# A minibinder against the helices of SUS1

A lone tyrosine near the N terminus of the target lay against the binder's last helix, marking one end of a long, mostly hydrophobic site. The target was the transcription and mRNA export factor SUS1 from Agaricomycetes, and the binder was a three-helix protein of 65 residues. All structures and effects described here came from a structural model and remain plausible but untested predictions.

Target sequence: MPPNGRQPANNDADAYFAQIQRRMMETGEWDRFLTLLTVKLNEAGWLDDLRHHAKESARVMEPLSFHTLLDELRPHAQASIPAAVRQEILGIMRQYVGKQFE

Starting binder: MSEKEKEFYEKLDKLEEEGFSLEEAFDVIIDYLKEEKLEDSFIEIFSKLLNSEDLAKKLAEKFNQ

Predicted starting complex, target first:
Amino acid sequence: MPPNGRQPANNDADAYFAQIQRRMMETGEWDRFLTLLTVKLNEAGWLDDLRHHAKESARVMEPLSFHTLLDELRPHAQASIPAAVRQEILGIMRQYVGKQFE
Amino acid sequence: MSEKEKEFYEKLDKLEEEGFSLEEAFDVIIDYLKEEKLEDSFIEIFSKLLNSEDLAKKLAEKFNQ
Repeated sequence: MPPNGRQPANNDADAYFAQIQRRMMETGEWDRFLTLLTVKLNEAGWLDDLRHHAKESARVMEPLSFHTLLDELRPHAQASIPAAVRQEILGIMRQYVGKQFE
Repeated sequence: MSEKEKEFYEKLDKLEEEGFSLEEAFDVIIDYLKEEKLEDSFIEIFSKLLNSEDLAKKLAEKFNQ
């Protein structure tokens, strides 16, 4: 998807990214990287931390609402992604991209 | 709001109306957030790797050979 605030459809960088994404989806590489990221986040305890935070938020929430819980959890889920996991995935993806030009 | 996000909020409304417990809702909400943040994070990381239009163009051309 194009970055927030940019003109749609007329940006060459957005078009190239969309082509790359589509090809990776067709070859299964997109799903492979998502699976790898899932494994790394789970090993880092991210899912367990998110579940714990959800229970604490719900315990003190008044009034209780599933909408509100999701909206409250979303920023925490984003903020709690470990930098070490991001760096590891970046390194693996850099290697993948480099191999395309060999 | 994406169609996927709209559909999920409608699902949450239905679960709440049907009287699902918080424990049942936790799994649904957390699975959704997991999927959302996985895609967001991957796109963010990959976009930083493709840090120039020239690199993105070359990679796209390579894939279309």

Each variant was made from, and compared with, the parent sequence, meaning the best design up to that point. Mutations always refer to the binder.

## Helix 3 and the flanks of the interface

In Y9S/S41F/A56L, the original Y9 had packed against target H67 and L70 and hydrogen-bonded to target D71. S41 had grazed target L37, I81 and R86, and A56 had rested on target Y16. The variant ranked level with the parent sequence, which was kept. F41 packed where serine had only brushed, and L56 added target A13 and F17, but the extra contact brought no net gain.

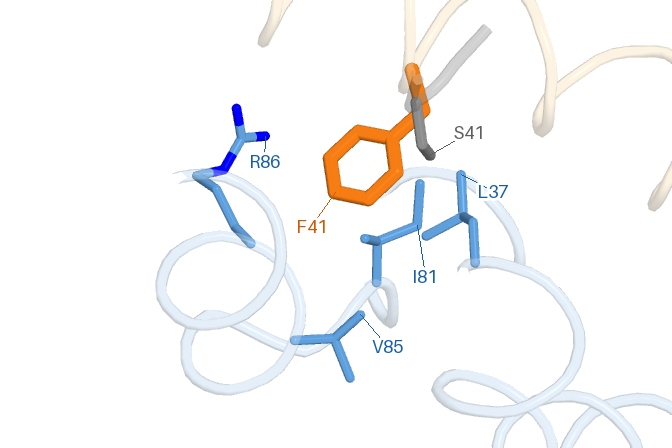
S41F near target L37, I81 and R86, with the old side chain gray, the new one orange and target residues blue. Each close-up shows one of several predicted models, with close polar atoms joined by dashes; a bond that most other predictions lack is treated as absent in the text.

E16Y/A56M/K57W changed two neighbors of target Y16, along with binder E16, which had touched target F66 and hydrogen-bonded to its backbone. Predicted affinity decreased. M56 and W57 still met the target tyrosine, but the backbone bond disappeared, as did one between binder D13 and target H67. Those polar losses may have contributed.

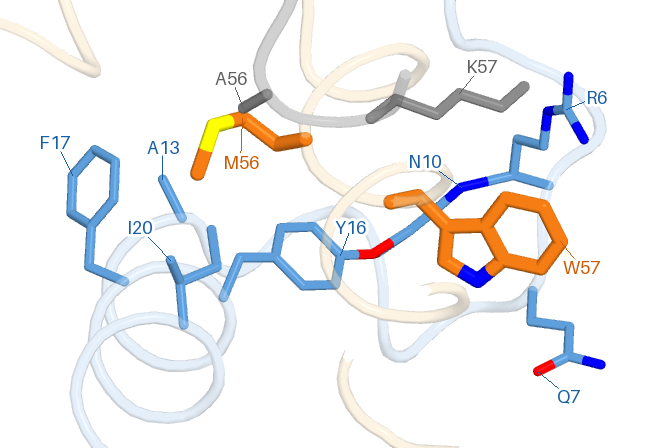
A56M and K57W beside target A13, Y16, F17 and I20.

A25Y/A56W/L59I enlarged alanines facing target F66 and Y16, respectively, and replaced a leucine set among target I20, V97, Q100 and F101. It scored far below the parent sequence. The model could not place this binder reliably, so crowding by the new rings was only a possible explanation.

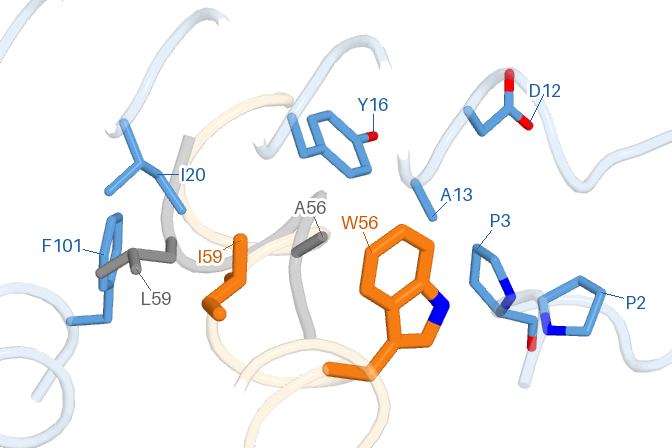
L59I and A56W with target Y16, I20 and F101.

Before L38Y/L49K/F63E, L38 had touched target L37 and T38, L49 had sat among target L90, M93, R94 and V97, and F63 had covered target I20, R23, M24, Y96 and Q100. The variant ranked far worse, with no dependable binding arrangement. Putting charges into two largely hydrophobic contacts was a likely cause, since burying a charge strips away its water.

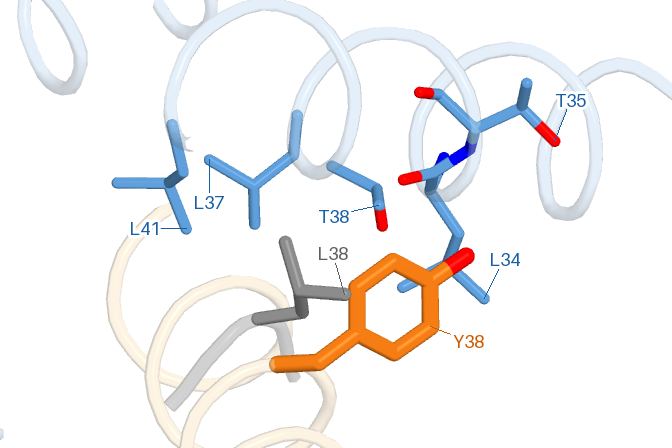
L38Y near target L34, L37, T38 and L41.

E44D/L50V/E53L altered a salt bridge to target R86, a loop contact with target F17, and a glutamate beside target D12 and Y16. This variant ranked worse. D44 kept the bridge and L53 removed a like-charge pairing, but V50 had no stable contact. The shorter loop residue may have cost more than the other changes returned.

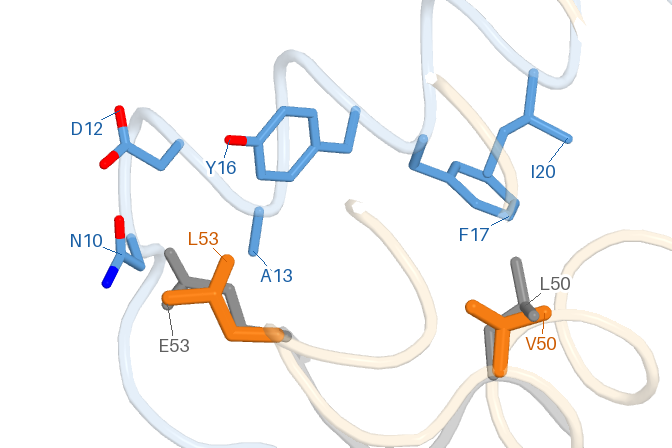
E53L and L50V with target D12, A13, Y16 and F17.

L38I/K57M/A60I replaced the leucine on target L37 and T38, the lysine on target Y16, and the alanine on target Y16 and I20. Predicted affinity was essentially unchanged. I38 additionally reached target L34, L41 and W46, and I60 added target Q19. Packing lost at binder I29 and L59 may have offset these gains.

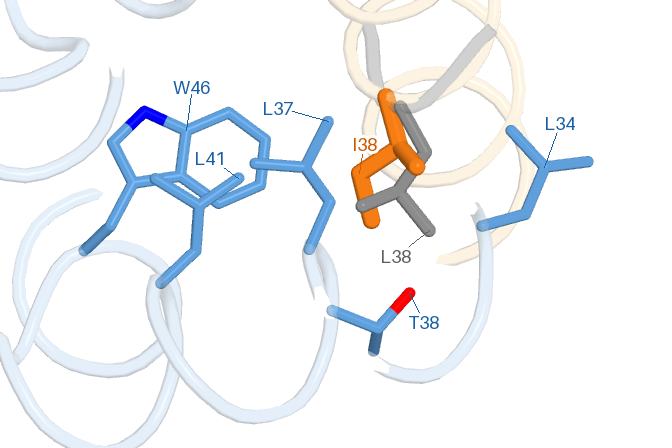
L38I among target L34, L37, T38, L41 and W46.

## Helix 1 and the surface around target F66

Y9W/L15P/F63T changed the tyrosine on target H67 and L70, a leucine grazing target F66, and the phenylalanine by target I20 and Y96. It scored below the parent sequence. The binder shifted, leaving W9 on target L64 and T63 just within reach of target D12. A helix-breaking proline and the loss of the F63 ring were both plausible causes.

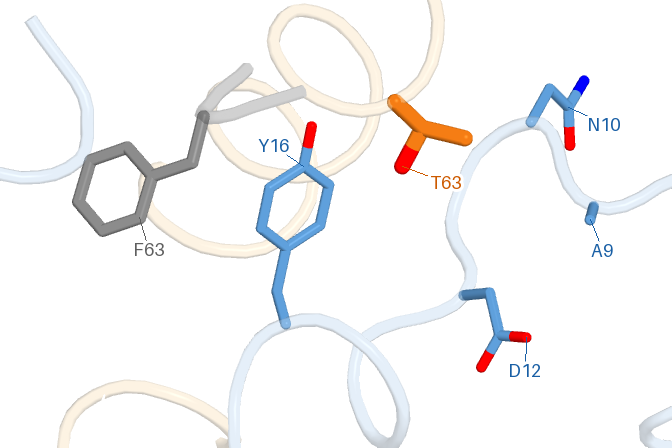
F63T near target A9, D12 and Y16, with the old binder superimposed on the new pose.

In F8L/L12P/L59F, the original F8 had touched target L70, L12 had spanned target F66 and L70, and L59 had occupied the patch around target V97. Predicted affinity decreased sharply. L8 lost steady contact, P12 kept only target F66, and F59 kept only target I20 and F101. Proline probably distorted helix 1, while the ring may have fitted poorly at position 59.

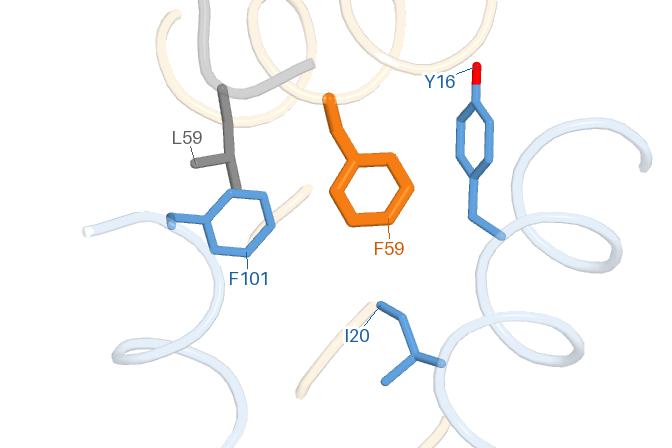
L59F beside target Y16, I20 and F101, with the old binder overlaid on the new pose.

## Helix 2 and the middle of the site

I30W/L33F/I45F put aromatics along helix 2. I30 had contacted target L50 and R51, L33 target L70, L73 and R74, and I45 target R86, I89, L90 and M93. The variant ranked far worse. Binder F33 gained neighbors, but F45 retained only target M93, and binder F26 lost target A58 and L69. The added bulk probably disturbed how the helix sat.

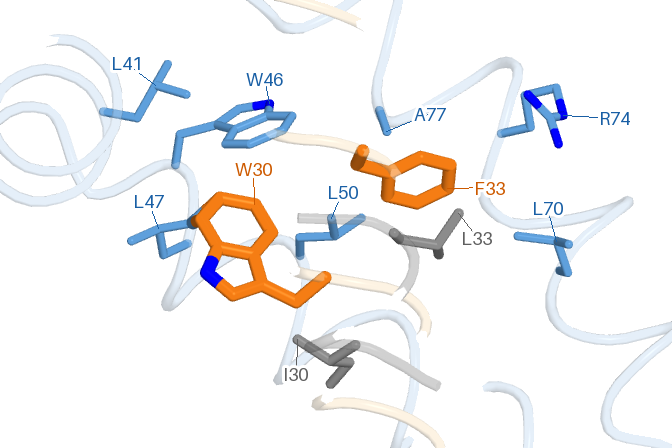
L33F and I30W with target L47, L50, L70, R74 and A77.

A25V/I30Y/E53M changed residues resting on target F66, on target L50 and R51, and on target Y16, respectively. A large decrease in predicted affinity followed. Y30 hydrogen-bonded to the backbone of target R51 but left target L50, while binder I29 lost target L69 and L70. This again suggested too little room for a ring at position 30.

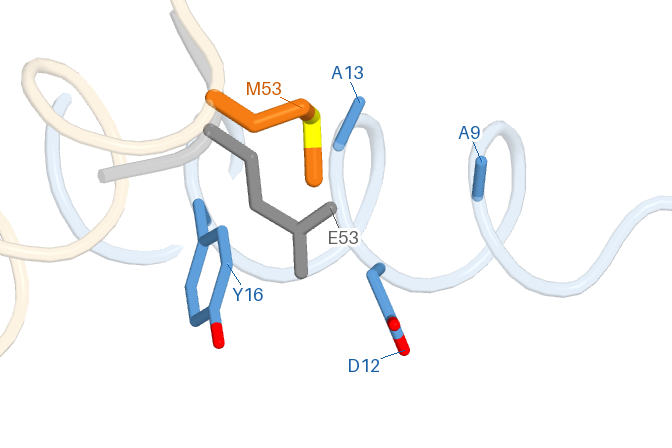
E53M near target A9, D12, A13 and Y16.

Before I29Y/S47L/E53M, I29 had packed against target F66, L69 and L70, S47 had skimmed target F17, and E53 had leaned on target Y16. The result scored far below the parent sequence. Y29 added target L73 and L47 met target A13 and F17, but M53 disengaged and binder Y9 and D13 lost contacts. The larger residue at 29 may have displaced helix 1.

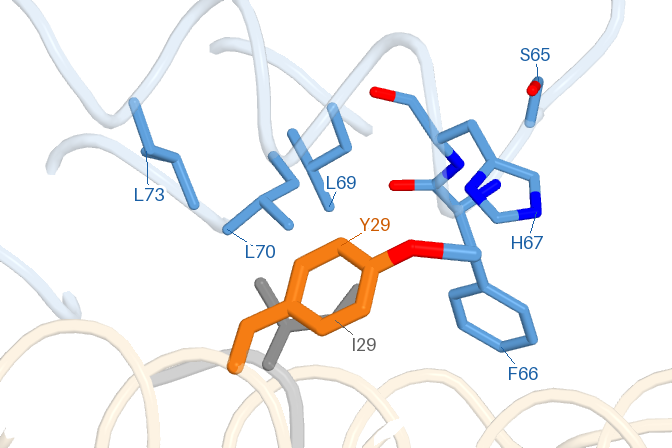
I29Y among target F66, L69, L70 and L73.

K34E/K37T/D40K rearranged the charges on helix 2. K34 had lain on target W46 and L47. K37 had touched target W46 and hydrogen-bonded to target Q78, close to the positive target R74, while D40 had no steady partner. Predicted affinity increased, and this variant became the parent sequence.

E34 kept the old packing, and T37 fitted against target W46, A77, Q78 and I81. A compact, neutral residue may have suited that recess better than lysine. However, K40 brought its own positive charge near target R74, so relief of repulsion was at most a partial explanation.

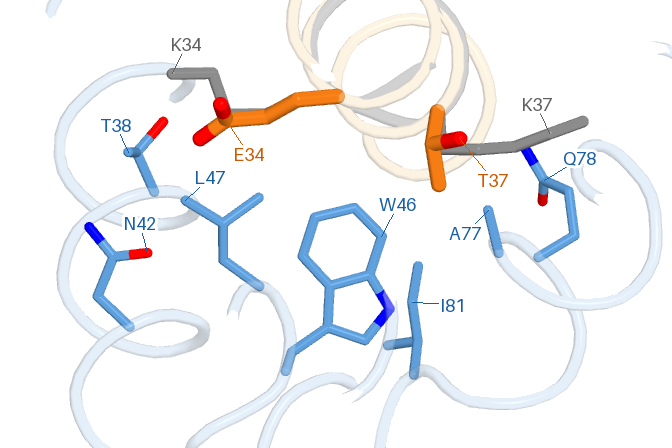
K37T and K34E with target W46, L47, A77, Q78 and I81.

Y9W/F42I/F46L changed three aromatics. In the new parent sequence, Y9 touched target H67 and L70 and hydrogen-bonded to target R74. F42 met target W30, F33, L34 and M93, and F46 met target F17, I20, M24, W30, M93 and V97. The variant ranked better and was carried forward as the parent sequence.

W9 added target F66 and I42 added target L37, whereas L46 kept only target F17 and M93. Binder E23 also gained a salt bridge to target K55. Smaller aliphatic residues may have let helix 2 settle more comfortably, although no mutation could be credited alone.

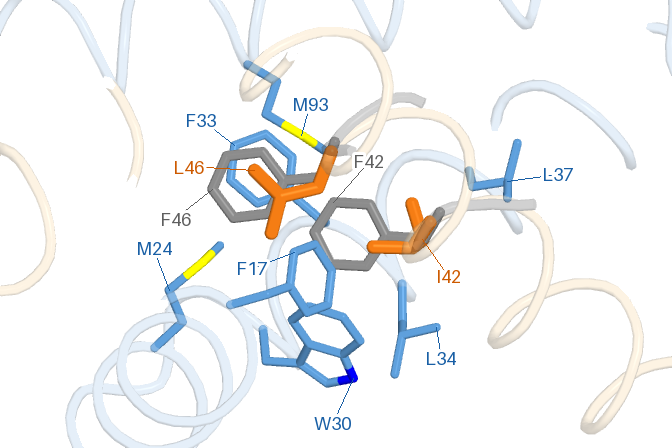
F42I and F46L against target F17, W30, F33, L34, L37 and M93.

## Side chains along helix 2 and its loops

E23D/I30A/L49V shortened the salt-bridge partner of target K55, the isoleucine on target L50 and R51, and the leucine on target L90, M93, R94 and V97. The ranking hardly moved, and the parent sequence stayed. D23 lost the bridge and V49 lost target L90, but A30 kept both neighbors. A new bridge from binder D31 to target R51 may have compensated.

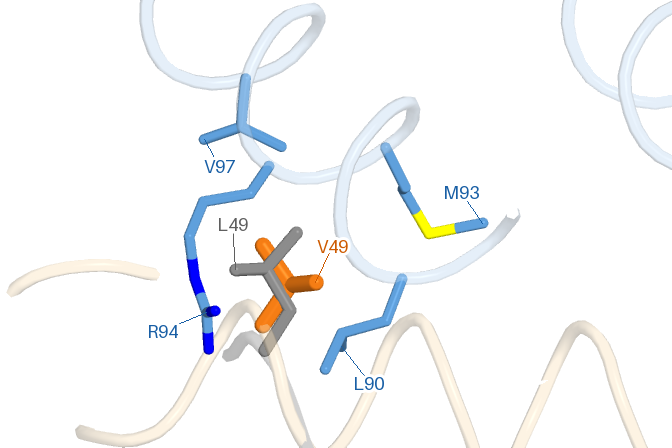
L49V beside target L90, M93, R94 and V97.

I30A/L38A/N51S trimmed the same isoleucine, the leucine on target L37 and T38, and a loop residue without a stable contact. It scored about the same as the parent sequence and was not adopted. A30 still touched target L50, A38 touched target L37, and the D31 bridge appeared again. Neither helix position seemed to need a large side chain.

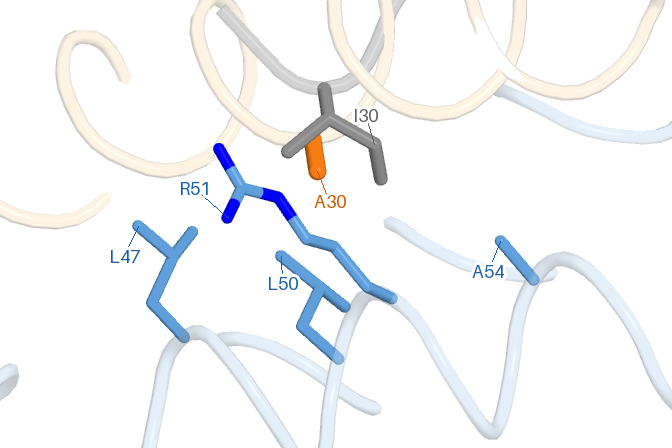
I30A near target L47, L50, R51 and A54.

In F20Q/K40T/K57Y, the original F20 had no lasting target contact, K40 had sat near target R74, and K57 had packed against target Y16. Predicted affinity decreased. T40 removed the like-charge pairing and touched target Q78, but Y57 lost its partner. That loss, or an effect of F20Q on the binder's own fold, could have been responsible.

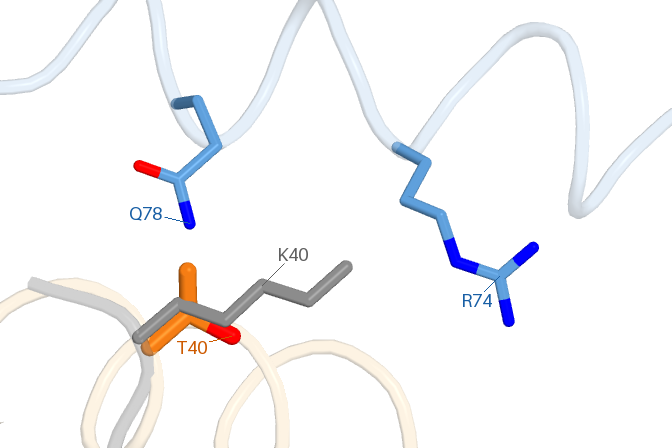
K40T beside target R74 and Q78.

I42Y/E53M/L59Y replaced the isoleucine in the pocket around target W30 and L37, the glutamate on target A13 and Y16, and the leucine on target I20, V97, Q100 and F101. It ranked far worse. Y42 exchanged target L37 for M24, Y59 made no stable contact, and M53 moved to target V97 and F101. Binder K57 and A60 left target Y16, suggesting that helix 3 had slipped out of place.

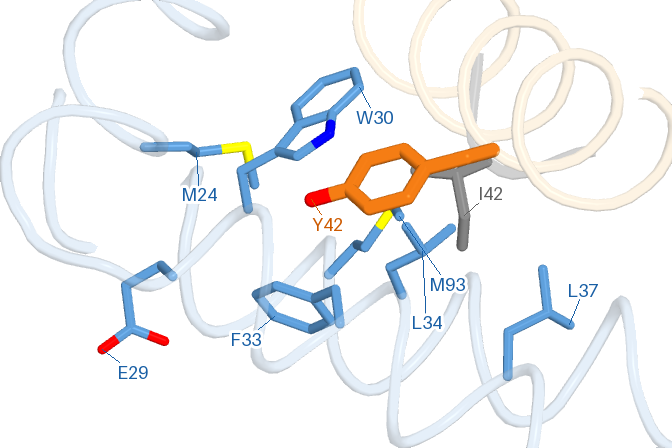
I42Y among target M24, W30, F33, L34 and M93.

## The whole interface

The best design carried Y9W/K34E/K37T/D40K/F42I/F46L. It ranked far better than the starting binder, and its interface was predicted with confidence.

Final binder: MSEKEKEFWEKLDKLEEEGFSLEEAFDVIIDYLEEETLEKSIIEILSKLLNSEDLAKKLAEKFNQ

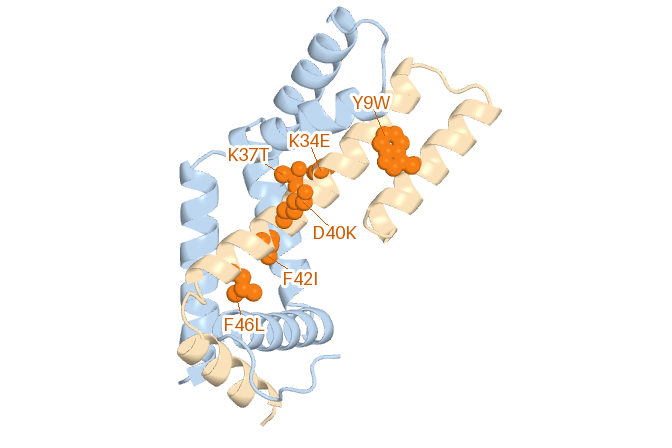
The final complex, with the target pale blue, the binder pale orange and side chains changed from the start shown as orange spheres.

Because mutations came in groups, preferences at single positions remained inferences. The predictions favored an aliphatic core on helix 2, with I42, I45, L46 and L49 gathered around target M93, I29 on target F66, and L33 by target L70 and L73. They favored a small, neutral T37 beside target W46, together with E34 and K40. At the ends, W9 covered target F66, H67 and L70, while L59 and F63 lay between target I20 and Q100. Binder glutamates paired with target K55, R74 and R86.

Positions 30 and 38 tolerated alanine, and added contact alone did not reliably increase predicted affinity. Every variant that replaced E53, L59 or F63 ranked worse, although the contacts did not explain the pattern at E53. The predictions also disfavored variants with proline in helix 1, a charge at 49, or new aromatic rings at 29, 30 or 57. Overall, they favored intact helices and moderately sized hydrophobic side chains in the center of the site.